Biochemist: The target is acyl-homoserine-lactone synthase from Pectobacterium carotovorum subsp. carotovorum: MLEIFDVNHTLLSETKSGELFTLRKETFKDRLNWAVQCTDGMEFDQYDNNNTTYLFGIKDNTVICSLRFIETKYPNMITGTFFPYFKEINIPEGNYLESSRFFVDKSRAKDILGNEYPISSMLFLSMINYSKDKGYDGIYTIVSHPMLTILKRSGWGIRVVEQGLSEKEERVYLVFLPVDDENQEALARRINRSGTFMSNELKQWPLRVPAAIAQA

The starting design is an 83-residue minibinder: GEAELAARARRLFDRVDNVLDYAFENFQGNKEAWRLLDQVNEVEQRYERAGELDERRLAVLLERLYELFRREADPESVREAFQ

The two are predicted to dock like this:
């Protein structure tokens, strides 16, 4: 079984936080060459604090994927780090999350789930399932052009709120991800085009789903 | 018929899934690749909205992506991604 569940920063064990921050360094620094701060082979920043909740995708005690959430009323990357890349950013008051550090460890995903497992889409689904379960109305995030393309394909009815440029002159996008039943169903339908999963499995929180799909 | 078109579309878009995953892993900094992949997404979206599958355009886009990737990456890995 693949399980995707939430853990608040205050409840992370030293072992699990070490695994997470090492995977983040390997992903964002080593593979993607992002300008992130690394200490002792780990990547973490000021937004990894007591207001932070992580989603973990785990099988056999192995982290395969993760992301982090902070409520937009708290200091977050959009208002605290990315704002210079945009002419103006205005996040409305409301019950919203900011997400960042979305990743799938492709090597672990291949070895444990197989090449054709829809792990990225499953992590998107987990974002909406968590948010619905906790009563959030939507998610704001800053994404690159590649991630925007992936999101547009996921079935999520996202909206590009603002567009900017990074210090490397690469386009970045402030995106709103609405949290509602229609979008949850759209993500679930996209994941389950071949009927591999039970419909009720895809709408629960935490997510607990089969870790293997039938071979074609 | 409609069943045959749906089955064909599913096979084509499963291949697109593989190409997108490969591009995300290996070509995030290649602006031309993502411009082409946006157009691939437009073909899929038109099919899903209106039932119109532009197979010729999709084939042209995938061929352009294939040629773009094989200039910069291991030929075997590129061939595998487009299978």
């Amino acid at each position: 079984m693949l399980e995707i569940f939430d853990v608040n920063h205050t409840l992370l064990s030293e072992t699990k936080s070490g695994e997470l921050f090492t995977l983040r360094k390997e992903t964002f620094k080593d593979r993607l060459n992002w300008a992130v701060q690394c200490t002792d082979g780990m990547e973490f920043d000021q937004y990894d604090n007591n207001n932070t909740t992580y989603l973990f995708g785990i099988k056999d005690n192995t982290v395969i994927c993760s992301l982090r959430f902070i409520e937009t009323k708290y200091p977050n990357m959009i208002t605290g780090t990315f704002f210079p890349y945009f002419k103006e950013i205005n996040i409305p008051e409301g019950n919203y999350l900011e997400s960042s550090r979305f990743f799938v460890d492709k090597s672990r995903a291949k070895d444990i789930l197989g090449n054709e497992y829809p792990i990225s889409s499953m992590l998107f689904l987990s974002m909406i399932n968590y948010s619905k379960d906790k009563g959030y109305d939507g998610i704001y995030t800053i994404v690159s052009h590649p991630m925007l393309t992936i999101l547009k394909r996921s079935g999520w009815g996202i909206r590009v709120v603002e567009q900017g440029l990074s210090e490397k002159e690469e386009r970045v996008y402030l995106v709103f991800l609405p949290v509602d039943d229609e979008n949850q169903e759209a993500l679930a339908r996209r994941i389950n085009r071949s009927g591999t999963f039970m419909s009720n499995e895809l709408k629960q929180w935490p997510l607990r789903v089969p870790a293997a799909i039938a071979q074609a | 018929g409609e069943a045959e078109l749906a089955a064909r579309a599913r096979r084509l878009f499963d291949r697109v899934d593989n190409v997108l995953d490969y591009a995300f892993e290996n070509f995030q900094g290649n602006k031309e690749a993502w411009r082409l992949l946006d157009q691939v997404n437009e073909v899929e979206q038109r099919y899903e909205r209106a039932g119109e599958l532009d197979e010729r355009r999709l084939a042209v886009l995938l061929e352009r992506l294939y040629e773009l990737f094989r200039r910069e990456a291991d030929p075997e890995s590129v061939r595998e991604a487009f299978q």

How does it sit?

Structural biologist: Every structure here is computer-generated, and every effect on binding is predicted from those structures, not measured. The binder's first two helices face the target. Its Asp14, Asp17, Glu44 and Glu48 form salt bridges within a patch of target arginines, Arg153, Arg190 and Arg193. Its Phe24 and Trp34 lie against the target helix around Pro146, where binder Asp38 and Asn41 add hydrogen bonds.

Biochemist: The first round is E48D/L68V. Binder Glu48, on helix 2, pairs with target Arg190, while binder Leu68, on helix 3, has no lasting target contact. Should I expect a boost in binding?

Structural biologist: Yes, a boost is predicted, and this becomes the reference, the best design so far, on which further edits are made. Asp48 pairs with target Arg193, and binder Asp21 with target Lys106, though some helix 1 contacts go. The shorter acid may suit the arginine patch, but this round cannot separate the edits.

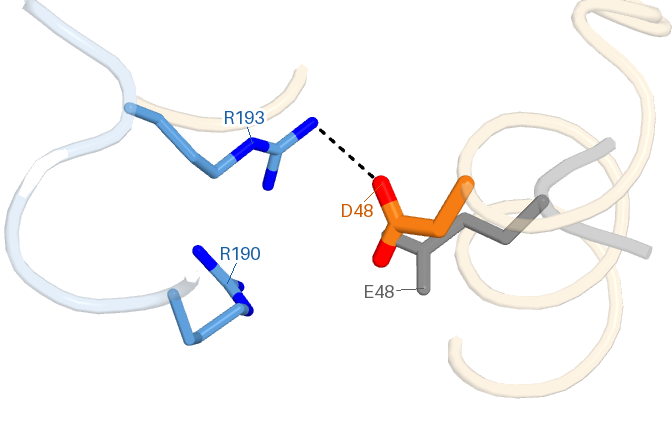
E48D beside target Arg190 and Arg193, with the old side chain gray, the new one orange and target residues blue. Dashes in these pictures mark polar contacts in a single prediction; some don't hold up in repeat predictions, and the text doesn't count them.

Biochemist: Binder Phe13, on helix 1, makes a backbone hydrogen bond to target Arg153, and the binder's loop residue Gln28 now rests on target Leu32. Is binding lower or higher after F13L/Q28E?

Structural biologist: Much lower, by prediction. Leu13 only grazes target Arg153 and Arg193, while Glu28 moves to target Ser144 and Pro146. Like charges also approach, binder Arg10 to target Arg193 and binder Asp14 to target Glu116, so repulsion may contribute.

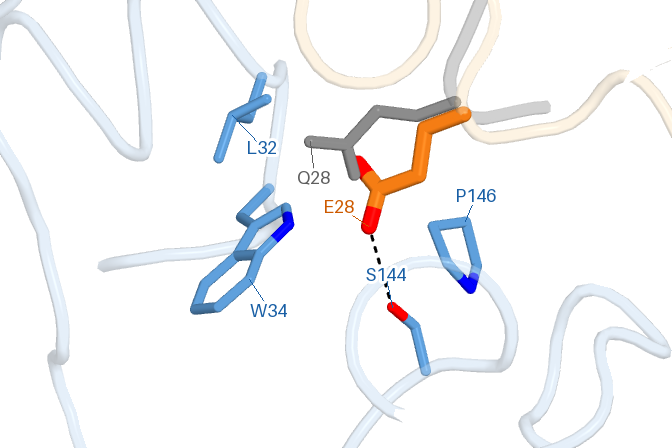
Q28E with the target's Leu32, Trp34, Ser144 and Pro146.

Biochemist: Q28I/D38H changes that loop glutamine and binder Asp38, which hydrogen-bonds from helix 2 to target His145 and Thr149. Is this a stronger binder than the reference, or a weaker one?

Structural biologist: A far weaker one is predicted. The binder has no reliable placement, so its new contacts cannot be read. Losing the aspartate's hydrogen bonds is a plausible cause, but the loop edit could matter too.

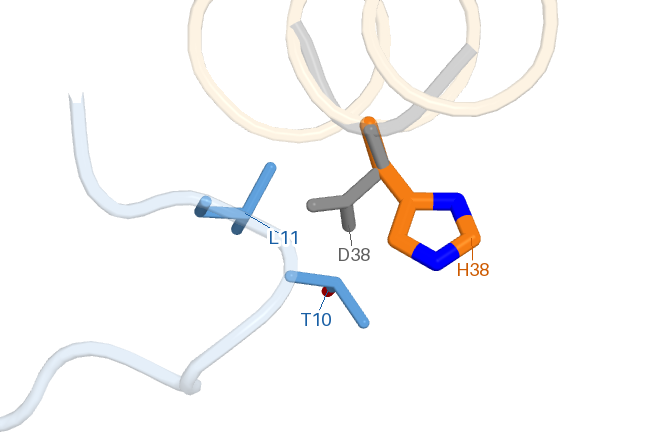
D38H near target Thr10 and Leu11, with the old binder overlaid on the new pose.

Biochemist: Binder Phe24, on helix 1, nestles against target Pro146, Met147 and Ile150. Does F24M disrupt association?

Structural biologist: Yes, modelled association weakens. Of those partners, methionine keeps only Pro146. A broad aromatic ring probably covers this hydrophobic patch better than a narrow, flexible chain.

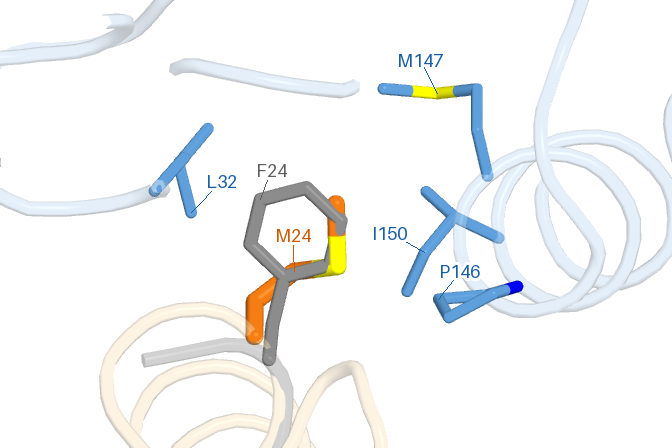
F24M with target Leu32, Pro146, Met147 and Ile150.

Biochemist: Binder Val16, on helix 1, brushes target Arg153, and binder Glu44, on helix 2, bridges all three arginines of the patch. What consequence does V16D/E44Y have?

Structural biologist: Essentially none for predicted binding, so the reference stays. Tyr44 leans on target Arg153 without the salt bridges, Asp16 meets target Pro118, and binder Phe13 shifts to target Arg193. The new contacts may offset the lost charge pairs.

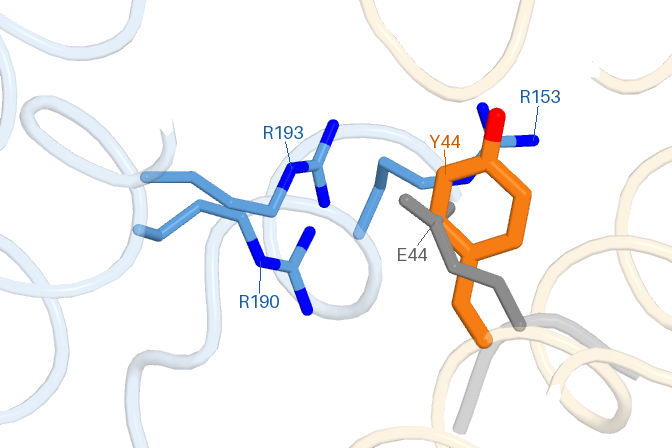
E44Y with target Arg153, Arg190 and Arg193.

Biochemist: Binder Leu20, on helix 1, lies against target Arg153. Should I expect L20F to boost binding?

Structural biologist: Yes, the prediction is a boost, and L20F joins the reference. Phe20 keeps target Arg153 and reaches target Ile150, which binder Trp34 now touches too. The added nonpolar contact may help, as may small adjustments nearby.

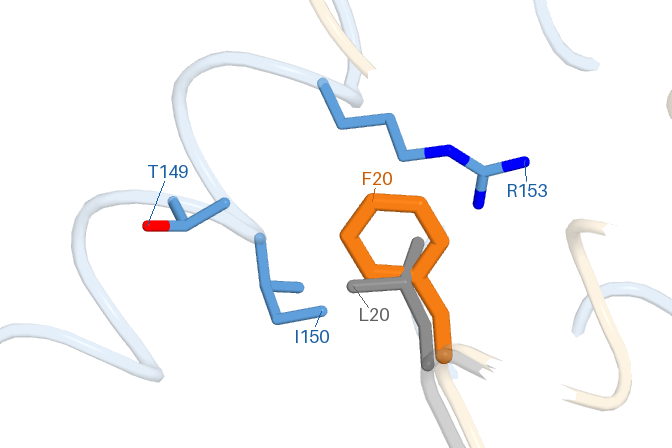
L20F with target Thr149, Ile150 and Arg153.

Biochemist: On helix 2, binder Leu37 skims target Thr149, and binder Asp48 pairs with target Arg193. Is binding lower or higher after L37T/D48E?

Structural biologist: It is computed to be far lower. Neither new residue holds a target contact, and the salt bridges to target Lys106 and Arg31 disappear. Threonine's branching suits helices poorly and might alter how the binder sits, though this round cannot assign the loss to either edit.

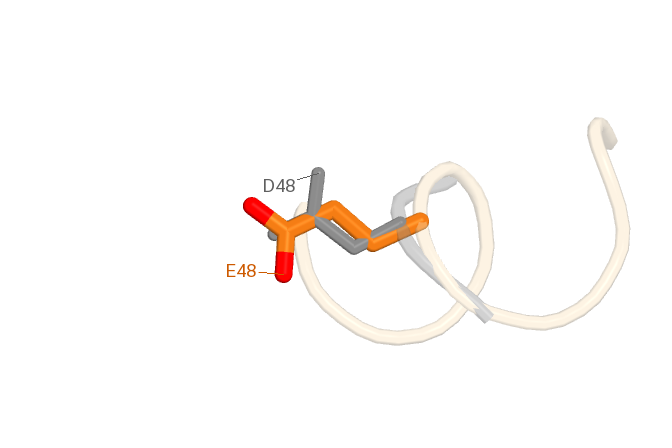
D48E, with the old binder overlaid on the new pose and no target residue near enough to draw.

Biochemist: Binder Trp34, on helix 2, covers target Pro146, Thr149 and Ile150. Which describes W34F better, stronger than the reference or weaker?

Structural biologist: Neither; it is predicted to bind equivalently and is not kept. Phe34 retains target Pro146 and Thr149, so a smaller aromatic ring seems sufficient.

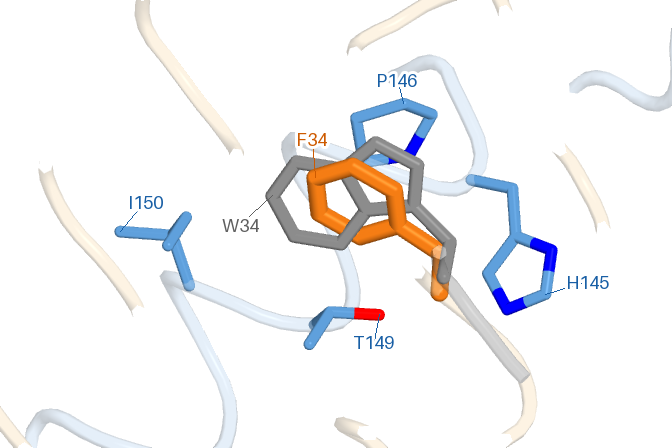
W34F with target His145, Pro146, Thr149 and Ile150.

Biochemist: Binder Val16 still has only glancing contact with target Arg153. Does V16W disrupt association?

Structural biologist: No, modelled association is about the same, and the reference stands. Even tryptophan hardly reaches that arginine, suggesting that this position lies at the rim, where bulk adds little.

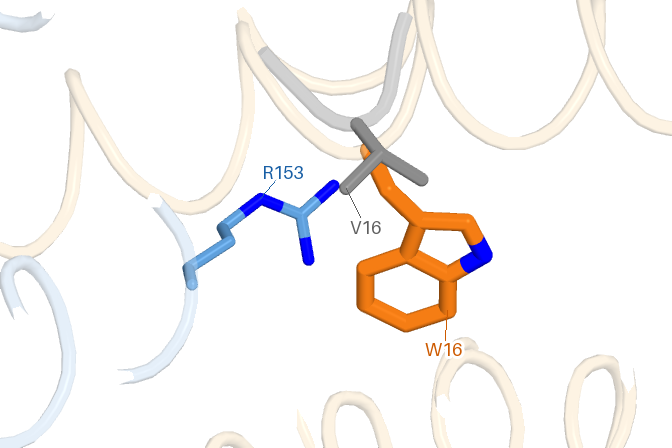
V16W beside target Arg153.

Biochemist: Binder Asp17, on helix 1, pairs with target Arg153, and binder Trp34 covers target Pro146, Thr149 and Ile150. What does D17E/W34F do to binding?

Structural biologist: Predicted binding becomes weaker. Phe34 sits as before, while Glu17 bridges target Arg153 and Arg190. Since W34F alone is neutral, suspicion falls on D17E or the combination. Despite the extra salt bridge, binder Arg10 approaches target Arg193, which may bring repulsion.

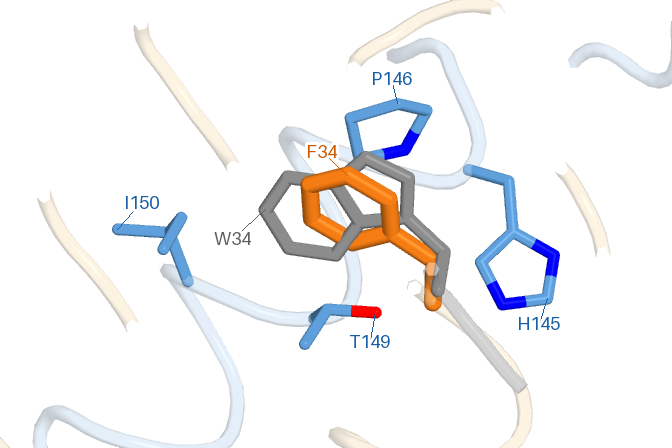
W34F, from the paired edit, with target His145, Pro146, Thr149 and Ile150.

Biochemist: Binder Asp48 pairs with target Arg193. Should I expect a boost from D48E alone?

Structural biologist: No, expect a slight decline. Glu48 switches to target Arg190, so with charge unchanged, reach probably matters. This small cost suggests that the large loss with L37T/D48E involves the threonine, alone or in combination.

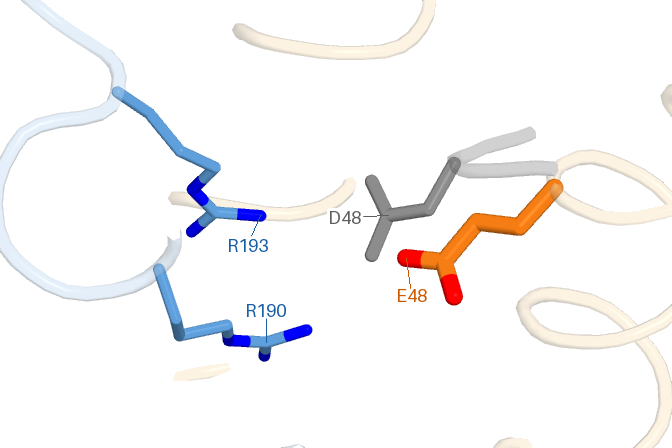
D48E with target Arg190 and Arg193.

Biochemist: Binder Asp17 bridges to target Arg153, and binder Gln28 touches target Leu32 and Pro146. Is binding lower or higher after D17A/Q28L?

Structural biologist: Lower, in the prediction. Alanine cannot form the salt bridge, Leu28 keeps only target Pro146, and binder Phe24 loses that proline. Either the missing charge or the rearranged packing could be responsible.

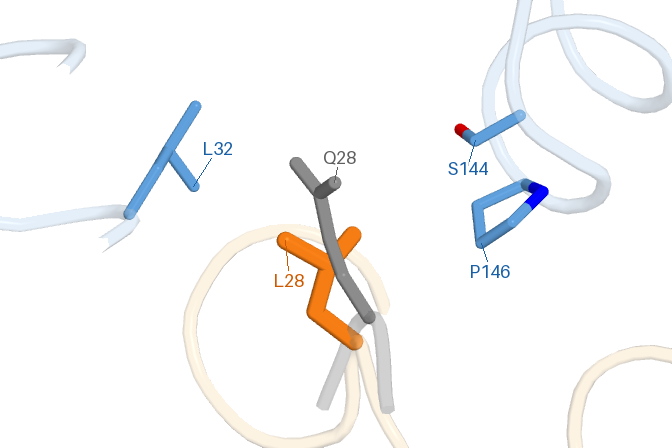
Q28L with target Leu32, Ser144 and Pro146.

Biochemist: D48E/V68L restores two starting residues, replacing binder Asp48, the partner of target Arg193, and binder Val68, which has no stable target contact. Is the variant stronger or weaker than the reference?

Structural biologist: Weaker, as modelled. Neither restored residue keeps a target contact, and the bridges from binder Asp21 to target Lys106 and binder Glu25 to target Arg31 go. The decline exceeds that of D48E alone, so Val68 may help indirectly, perhaps through packing between the binder's helices.

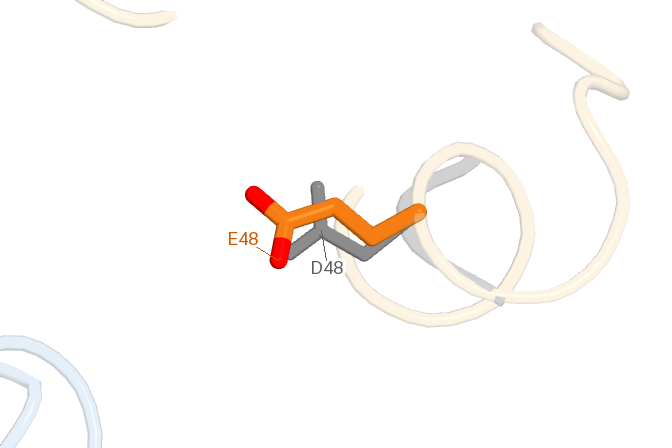
D48E, with the old binder superimposed on the new pose and no target residue within drawing range.

Biochemist: On helix 1, binder Arg10 grazes target Arg193 and Ser194, while binder Phe20 rests on target Ile150 and Arg153. Does R10K/F20M disrupt association?

Structural biologist: No, association is predicted to improve, and both edits enter the reference. Lys10 brushes only target Ser194, Met20 lies along target Arg153, and binder Phe13 regains its backbone hydrogen bond to that arginine. Lysine may ease repulsion, or flexible methionine may fit better, but neither is isolated. Position 20 apparently needs neither a ring nor contact with target Ile150.

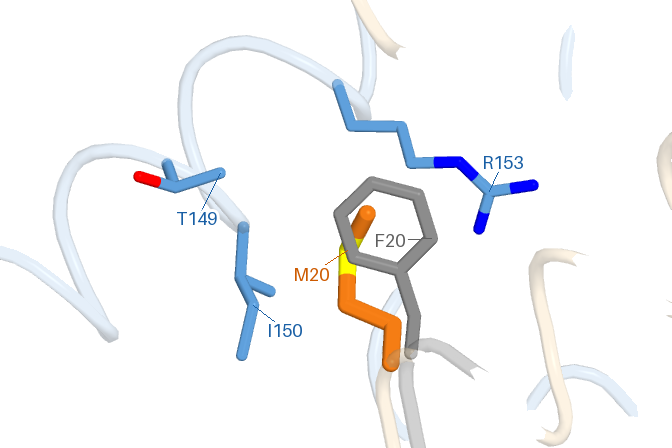
F20M with target Thr149, Ile150 and Arg153.

Biochemist: Binder Leu37 only just reaches target Thr149. What consequence does L37S have?

Structural biologist: Predicted binding is essentially unchanged, and the edit is not kept. Serine skims the same residue. Leucine seems dispensable here, so its removal alone is unlikely to explain the L37T/D48E result.

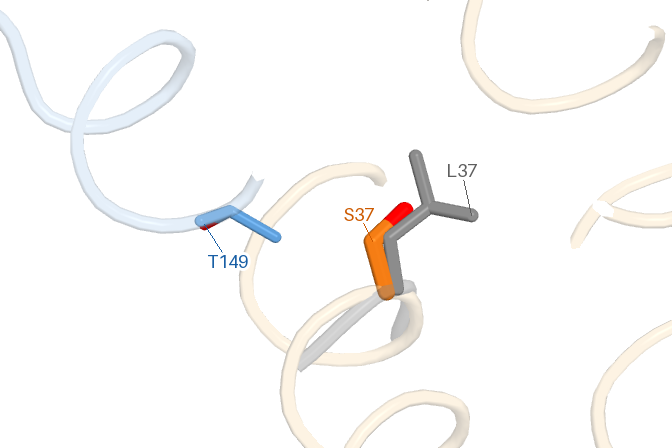
L37S beside target Thr149.

Biochemist: Which design is best overall?

Structural biologist: The one carrying R10K/L20M/E48D/L68V, predicted to bind far better than the start, with a confidently modelled interface: GEAELAARAKRLFDRVDNVMDYAFENFQGNKEAWRLLDQVNEVEQRYDRAGELDERRLAVLLERLYEVFRREADPESVREAFQ

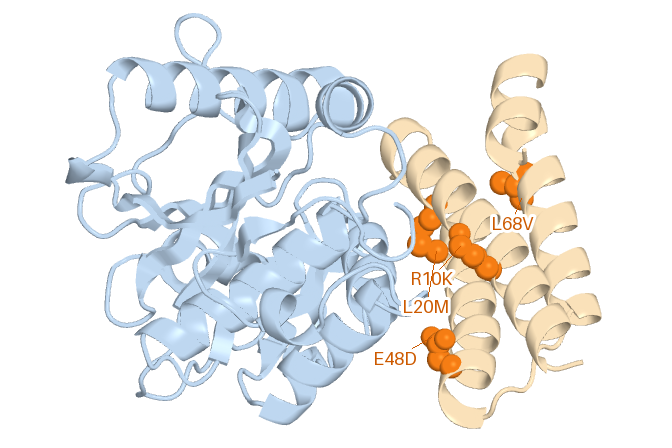
The final complex, with the target pale blue, the binder pale orange and side chains that differ from the start as orange spheres.

Biochemist: What does this target want from a binder?

Structural biologist: The predictions favor acids facing target Arg153, Arg190 and Arg193: short aspartates at binder positions 17 and 48, and glutamate at 44, although tyrosine there is tolerated alongside V16D. Binder Asp21 and Glu25 add salt bridges to target Lys106 and Arg31.

For packing, they favor binder Phe24 on target Leu32, Pro146, Met147 and Ile150, either tested aromatic at binder position 34, and phenylalanine at 20 or, better, Met20 together with Lys10. Binder Phe13, Gln28, Asp38 and Asn41 keep contacts worth preserving, though none is tested alone, and binder Val68 seems to help from outside the interface.

They argue against methionine at binder position 24, lengthening the acids at 17 and 48, threonine at 37 alongside Glu48, and bringing like charges together. Extra bulk at binder position 16 offers no predicted gain.